Changing a minibinder against a bacterial ADP-ribose pyrophosphatase

The target, ADP-ribose pyrophosphatase: MNRPKVGIGVIIQNDNNEILIGKRKGSHSPFYSIPGGHLENGETFEEAAIKEVYEETGLKIKNPKVICVTNNLRTYIKENKHYVSINLFTNDYEGKLEVKEVDKCESWEWHSLTKIPKPHFDASEFAIHCFIKNQFYISGQK

The starting binder: MSLFDSGIGSRAFLLFRMRNRLRRIFREYLEAREEGKLTREVARQFAERFAKAARYYLEKLAQ

Predicted starting complex, target first:
Amino acid sequence: MNRPKVGIGVIIQNDNNEILIGKRKGSHSPFYSIPGGHLENGETFEEAAIKEVYEETGLKIKNPKVICVTNNLRTYIKENKHYVSINLFTNDYEGKLEVKEVDKCESWEWHSLTKIPKPHFDASEFAIHCFIKNQFYISGQK
Amino acid sequence: MSLFDSGIGSRAFLLFRMRNRLRRIFREYLEAREEGKLTREVARQFAERFAKAARYYLEKLAQ
């Protein structure tokens, strides 16, 4: 019997108050999502966020802060994959933005909070929703 | 402003965002200096970025 896993989502905001969103390829095409990944054994949430963002985008984020926890029930219903996500925020980063995982992601682009691209992964959309609503936790939706 | 209001729209979070933005600008300034790229014009551009960022956040905190 499978148990829920822990995911990491990272909201990165630039000087124009836009957030970083990627267009996915392969099994996740054509969905959009924020950077993120799995929490691995022994990682803090901050370590996981820094690692995943660098591996996917080339950016070296600093001072990421946990801003919400999401229970991703819609992804479980649709894909039989249940994640509880720890979602972090920062607007402090260095480096040149690039697509490092060319088989998984088509592009990384900055998007206005009022024009979030669609179609969007449910877990990523939920994290952005909590961010916009200024809420640490909103009950999971089915 | 309540000291226990730690939501992402709160004054505490605005201060956190401001500190991050100002640190980033200052770090870029120090890197330019270390690389010998700090002309008078470049230094002026950093000063303007710093002032603009500070004004944006301090004005929002004053609301």

However believable they seem, the structures and binding effects described here are all computed, not measured.

Q: Round 1 makes R21→M in the starting design, the first reference. R21, on the binder's first helix, forms a salt bridge with target D15 and a hydrogen bond to the backbone of target N14. How does methionine compare?

A: It gives a better predicted binder, which becomes the reference. M21 lies against target D15 and N91, while binder N20 loses its hydrogen bond to N91. A flexible, uncharged chain may fit here well enough to outweigh the lost polar contacts.

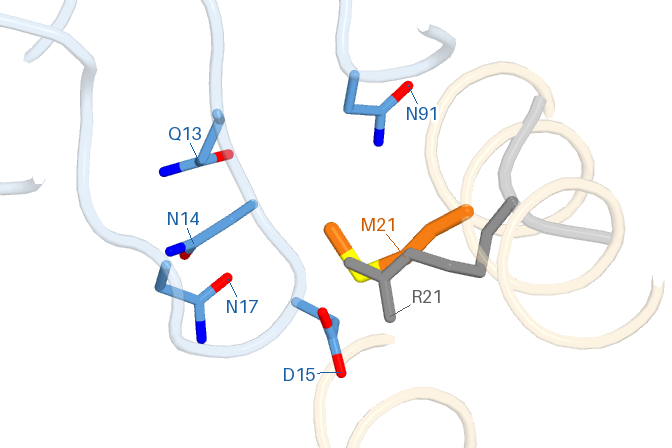
R21→M, with the old side chain in gray, the new one in orange, and target Q13, N14, D15, N17 and N91 in blue. Only one of the repeated predictions is pictured each time, with dashes for its possible hydrogen bonds; the discussion ignores those that don't recur across predictions.

Q: Binder R24, a turn further along, pairs with target D15, hydrogen-bonds to the N91 backbone and rests on D92 and Y93. What does R24→M do in round 2?

A: The variant comes out far behind in the prediction and is dropped. It cannot be placed reliably on the target. Losing a positive charge between acidic residues may be costly in this version of the binder.

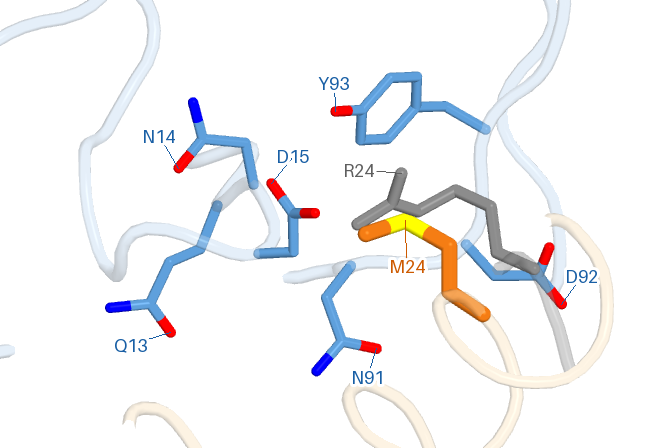
R24→M beside target D15, N91, D92 and Y93.

Q: Round 3 tries N20→G, at a first-helix residue that leans on target D92. What follows from removing the side chain?

A: The design is superior by the score, and G20 is kept. Glycine only grazes target N91 and D92, but binder M21 gains a backbone hydrogen bond to N91. Although glycine usually costs helix stability, here it probably lets the helix settle closer.

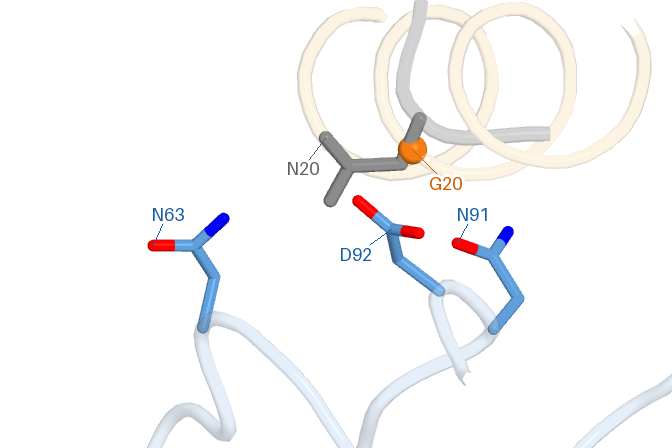
N20→G near target N63, N91 and D92.

Q: What about R19→A + R24→M in round 4? Binder R19 has no lasting contact with the target, while R24 still engages target D15, N91, D92 and Y93.

A: This is a far poorer predicted binder, so the reference stands. A19 makes no contact, and M24 touches target D15, D92 and Y93 without the salt bridge or hydrogen bond. Those losses are a plausible cause in this setting, though A19 is not tested alone.

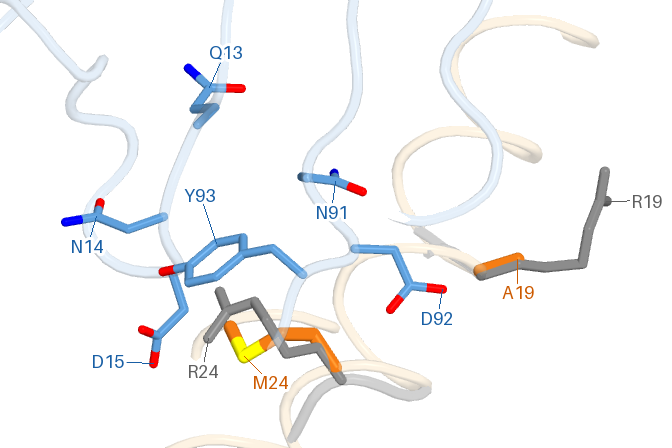
R19→A + R24→M with target D15, N91, D92 and Y93.

Q: Round 5 combines G20→N + M21→R + L22→F. Binder G20 skims target N91 and D92, M21 meets D15 and N91, and L22 stays off the target. Where does the combination land?

A: It lands far behind in the prediction and is set aside. N20 hydrogen-bonds to target N91 and R21 pairs with D15, but the backbone bond from position 21 to N91 goes, as does the salt bridge from binder R23 to target D92. Undoing two earlier gains probably explains much of this, although F22 may contribute.

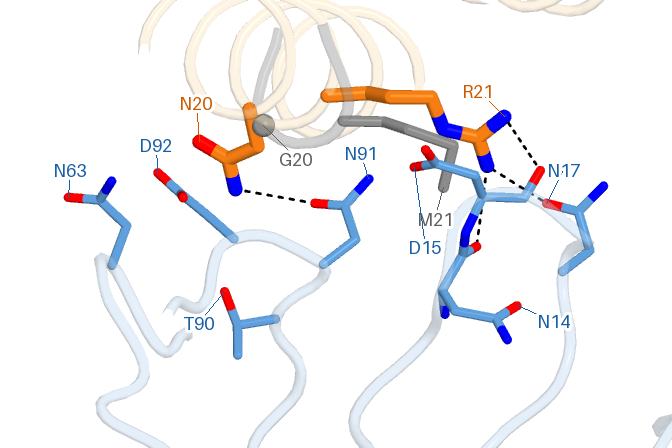
G20→N + M21→R among target D15, N17, N91 and D92.

Q: Binder M21 sits against target D15 and N91, with a backbone hydrogen bond to the latter. How does M21→Y fare in round 6?

A: Tyrosine is inferior by the score, and methionine stays. Y21 reaches further, hydrogen-bonding to target Q13 and the N14 backbone, but the backbone bond to N91 disappears. Binder I25 also leaves target D15, and binder K52 loses its bond to target N16. The rigid ring seems to make its contacts at its neighbours' expense.

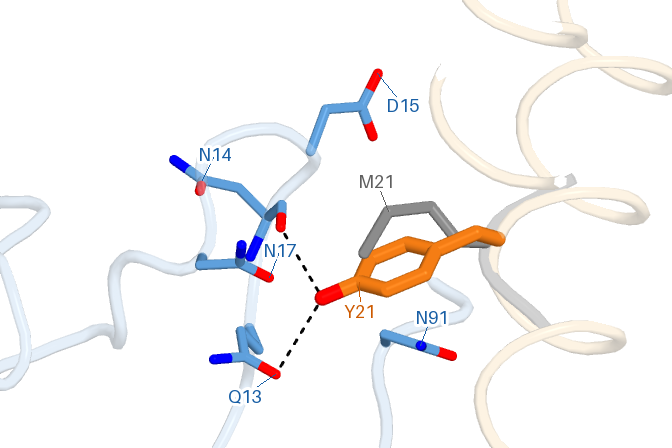
M21→Y with target Q13, N14, D15 and N91.

Q: In round 7 the change is G9→A, in the loop before the binder's first helix, where glycine brushes target N134. What does a methyl group do?

A: The prediction is about level, and G9 remains. A9 has no persistent contact. Binder I8 slips off target I67 and N134 while binder F13 picks up target F131, so the shifts may cancel.

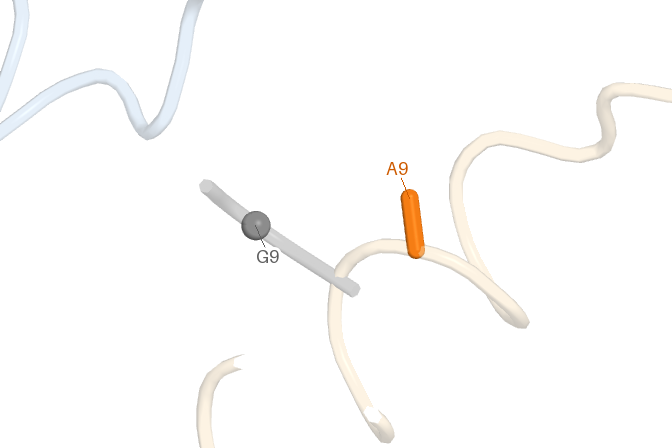
G9→A, with the old binder laid onto the new pose and no target residue near enough to draw.

Q: Binder I25, on the first helix, rests against target D15. What happens with I25→R in round 8?

A: The result is a much poorer predicted binder and is not kept. R25 does form a salt bridge with D15, but binder M21 loses both its packing and its backbone bond to target N91, and binder R27 leaves target K62. The new pairing may draw the helix out of a more favorable seat.

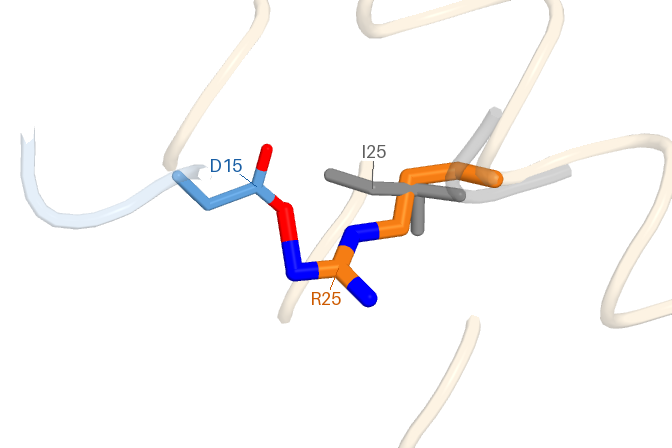
I25→R next to target D15.

Q: Round 9 brings L3→D + R17→Q + R24→M. Binder L3 is a loop residue with no steady contact. R17 hydrogen-bonds to target Q13, lies on F89 and has a backbone bond to N91, while R24 engages target D15, N91, D92 and Y93. How does this set do?

A: It comes out ahead in the prediction, and all three changes enter the reference. D3 stays off the target, Q17 keeps the F89 and N91 contacts but not Q13, and M24 rests on D15 and Y93. Binder F16 also gains contact with target F89. Since M24 appears in two earlier heavy losses, its effect apparently depends on the rest of the binder. The contacts do not reveal which change earns the gain.

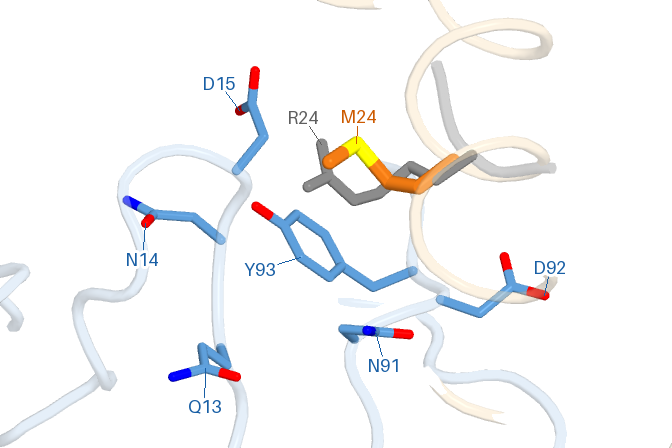
R24→M alongside target D15, N91, D92 and Y93.

Q: Binder F16, on the first helix, lies against target K65 and F89. What does the larger ring of F16→W bring in round 10?

A: The two designs are about even by the score, so F16 stays. W16 touches the same residues, which suggests that phenylalanine already covers the useful surface.

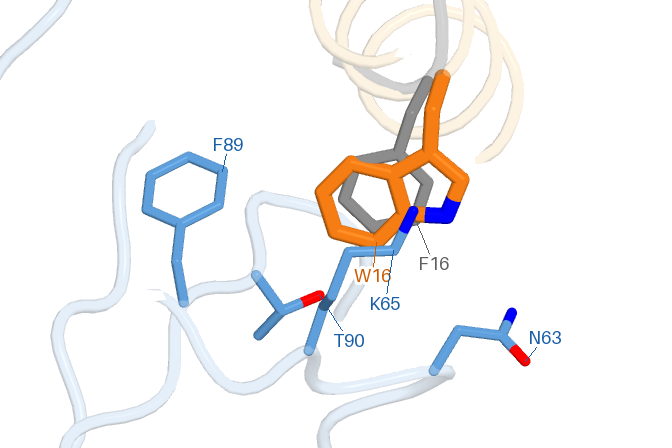
F16→W with target N63, K65, F89 and T90.

Q: Round 11 tests I8→H, at a binder loop residue that nestles against target I67, F131 and N134. How does the prediction respond?

A: It hardly moves, and I8 is retained. H8 holds no steady contact, while binder M24 gains one with target D92. The loop's packing may be worth little, or the shift elsewhere may offset its loss.

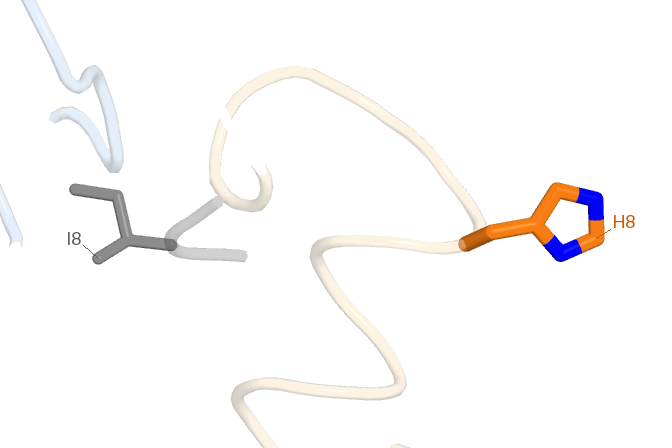
I8→H, with the old binder superimposed on the new pose and no target residue within drawing range.

Q: What comes of S2→H + I25→V + R27→L in round 12? Binder S2 has no stable contact, and I25 touches target D15. R27 forms salt bridges with target D92 and E94, leans on K62 and hydrogen-bonds to the Y93 backbone.

A: The variant is far inferior by the score and is discarded. No trustworthy bound arrangement emerges. Leucine cannot replace the charge pairing of R27, which makes that change the leading suspect, but none of the three is isolated.

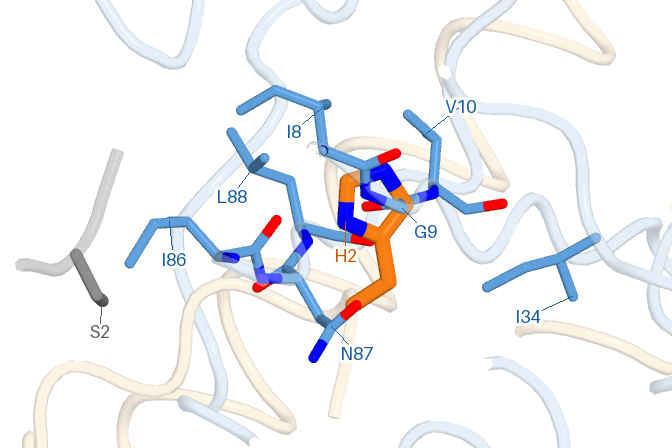
S2→H, with the variant laid onto the earlier design's pose, near target I8, G9, V10, I34, I86, N87 and L88.

Q: Round 13 makes E31→L + F50→K, one change on each binder helix. Neither old residue holds a steady contact with the target. What is the effect?

A: The pair yields a better predicted binder and is carried forward. Neither new residue engages the target, and hydrogen bonds from binder R27 to target Y93 and from binder K52 to target N16 are lost, so the contacts do not explain the gain. Both changes make the binder more positive, which might suit this acidic surface, especially as E31 lies near target E94 in the starting design.

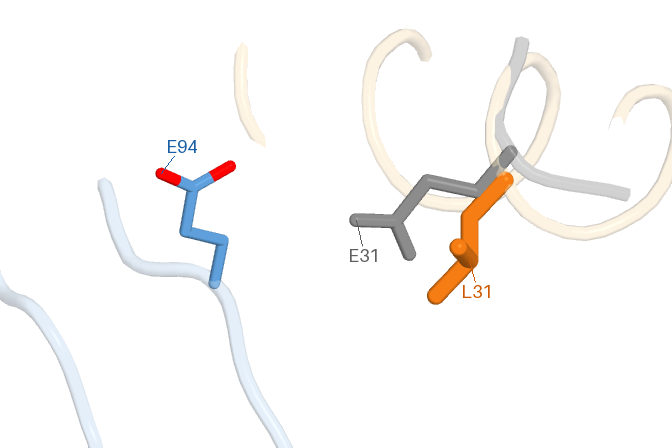
E31→L near target E94.

Q: In round 14, F16→W + Y29→R alters the binder ring lying on target K65 and F89, along with a first-helix tyrosine outside the interface. How does it compare?

A: It falls behind in the prediction, and the reference holds. W16 adds target N63 to its contacts, binder K52 regains target N16, and R29 makes no lasting contact. Because W16 alone makes little difference in round 10, suspicion falls on R29, perhaps through an effect on the binder's fold.

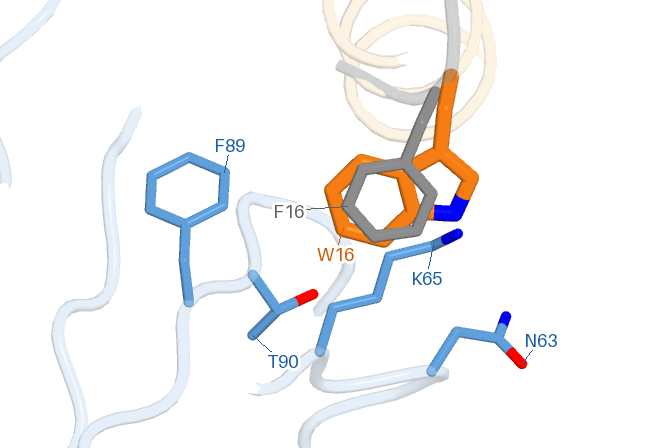
F16→W beside target N63, K65, F89 and T90.

Q: Binder M21 now lies along target N14, D15 and N91, while Y57, on the second helix, just reaches target Q13, N17 and N91. What does M21→T + Y57→T do in round 15?

A: It makes a poorer predicted binder, and neither change is kept. T21 retains the backbone bond to target N91 and adds another hydrogen bond there, but packs only against D15. T57 is out of contact. Short, branched threonine may fill the site less well than methionine, though losing the tyrosine could also matter.

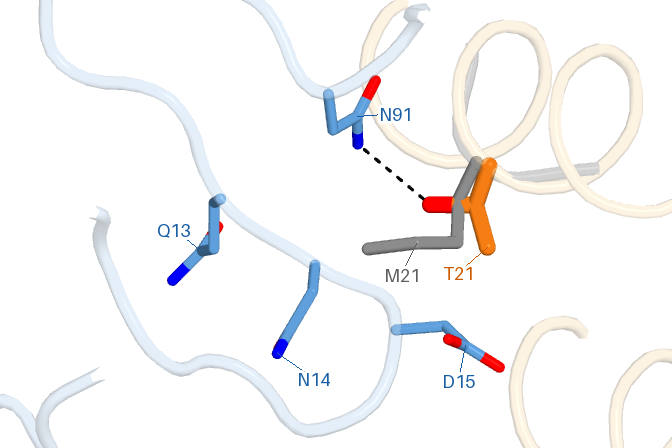
M21→T with target Q13, N14, D15 and N91.

Q: Round 16 tries I8→L + Q17→M + G20→I. Binder I8 touches target I67, F131 and N134, Q17 meets target F89 and N91, and G20 passes close to target N91 and D92. What results?

A: By the score it is greatly inferior, and the reference is unchanged. The binder finds no dependable position on the target. Crowding by isoleucine at position 20 would fit the earlier advantage of glycine, but the other changes cannot be ruled out.

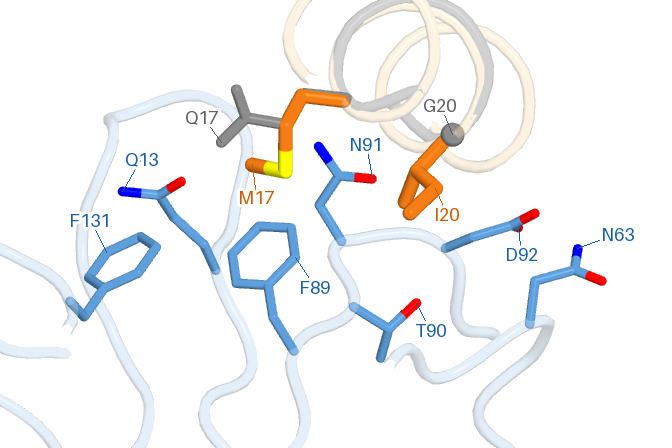
Q17→M + G20→I, with the variant placed on the earlier design's pose, near target Q13, F89, N91 and D92.

Q: Round 17 applies F16→W alone to the current reference, where binder F16 still rests on target K65 and F89. How does it go?

A: The prediction is essentially a tie, and F16 remains. W16 keeps the same partners, and binder R27 recovers its bond to the backbone of target Y93. This supports the inference that the loss in round 14 involves R29.

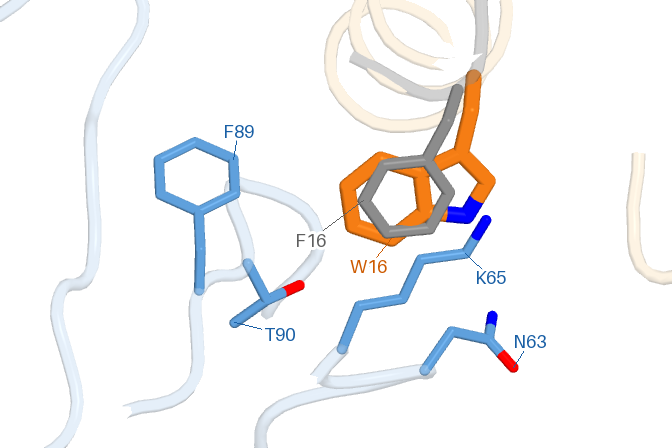
F16→W against target N63, K65, F89 and T90.

Q: What does F16→W + F26→Q + L31→Q do in round 18? Of these first-helix residues, only F16 steadily touches the target, at K65 and F89.

A: The variant is a comparable predicted binder and does not replace the reference. W16 also reaches target N63, binder R27 bonds to the backbone of target Y93, and neither glutamine joins the interface. Leucine itself therefore seems unnecessary at position 31.

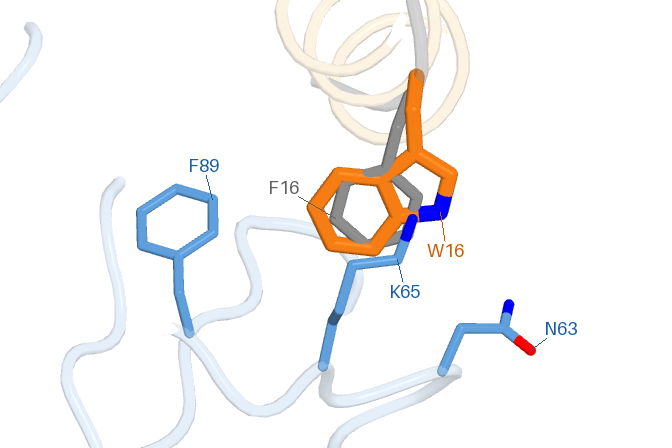
F16→W with target N63, K65 and F89.

The best design overall is the reference from round 13, a far better predicted binder than the start, with a confidently modelled interface. It carries L3→D + R17→Q + N20→G + R21→M + R24→M + E31→L + F50→K.

Its sequence: MSDFDSGIGSRAFLLFQMRGMLRMIFREYLLAREEGKLTREVARQFAERKAKAARYYLEKLAQ

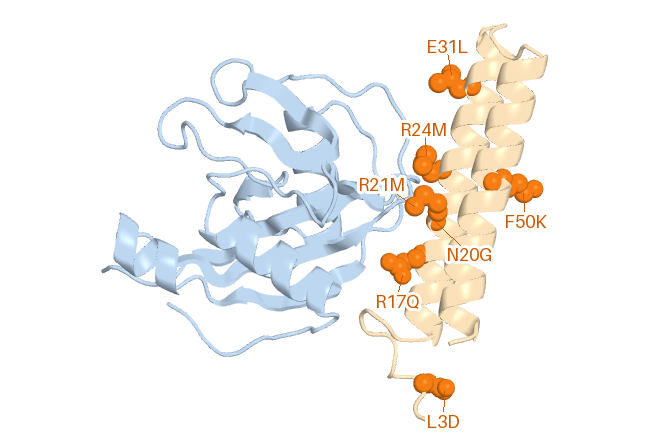
The final complex, with the target in pale blue, the binder in pale orange, and side chains that differ from the start as orange spheres.

The predictions favor a binder whose first helix spans both a hydrophobic patch and an acidic stretch of the target. On the patch, aromatic binder residues F13 and F16 together cover target K65, I67 and F89, and tryptophan at 16 offers no clear advantage. Binder I8 packs nearby but appears replaceable.

In the middle, the predictions favor a close approach to target N91, with backbone hydrogen bonds from binder positions 17 and 21, glycine at 20 and flexible methionine at 21. On the acidic side, binder R23 and R27 pair with target D92, R27 also pairs with target E94, and binder R49 pairs with target D15, against which binder M24 and I25 pack. Methionine at 24 comes out ahead only when it arrives with D3 and Q17.

The changes to avoid, by these predictions, are arginine or tyrosine at 21 and arginine at 25. Bulk at 20 and the replacement of R27 or Y29 are also suspect, on less direct evidence. A new salt bridge or hydrogen bond seems a poor trade when it loosens the fit of the helix against target N91.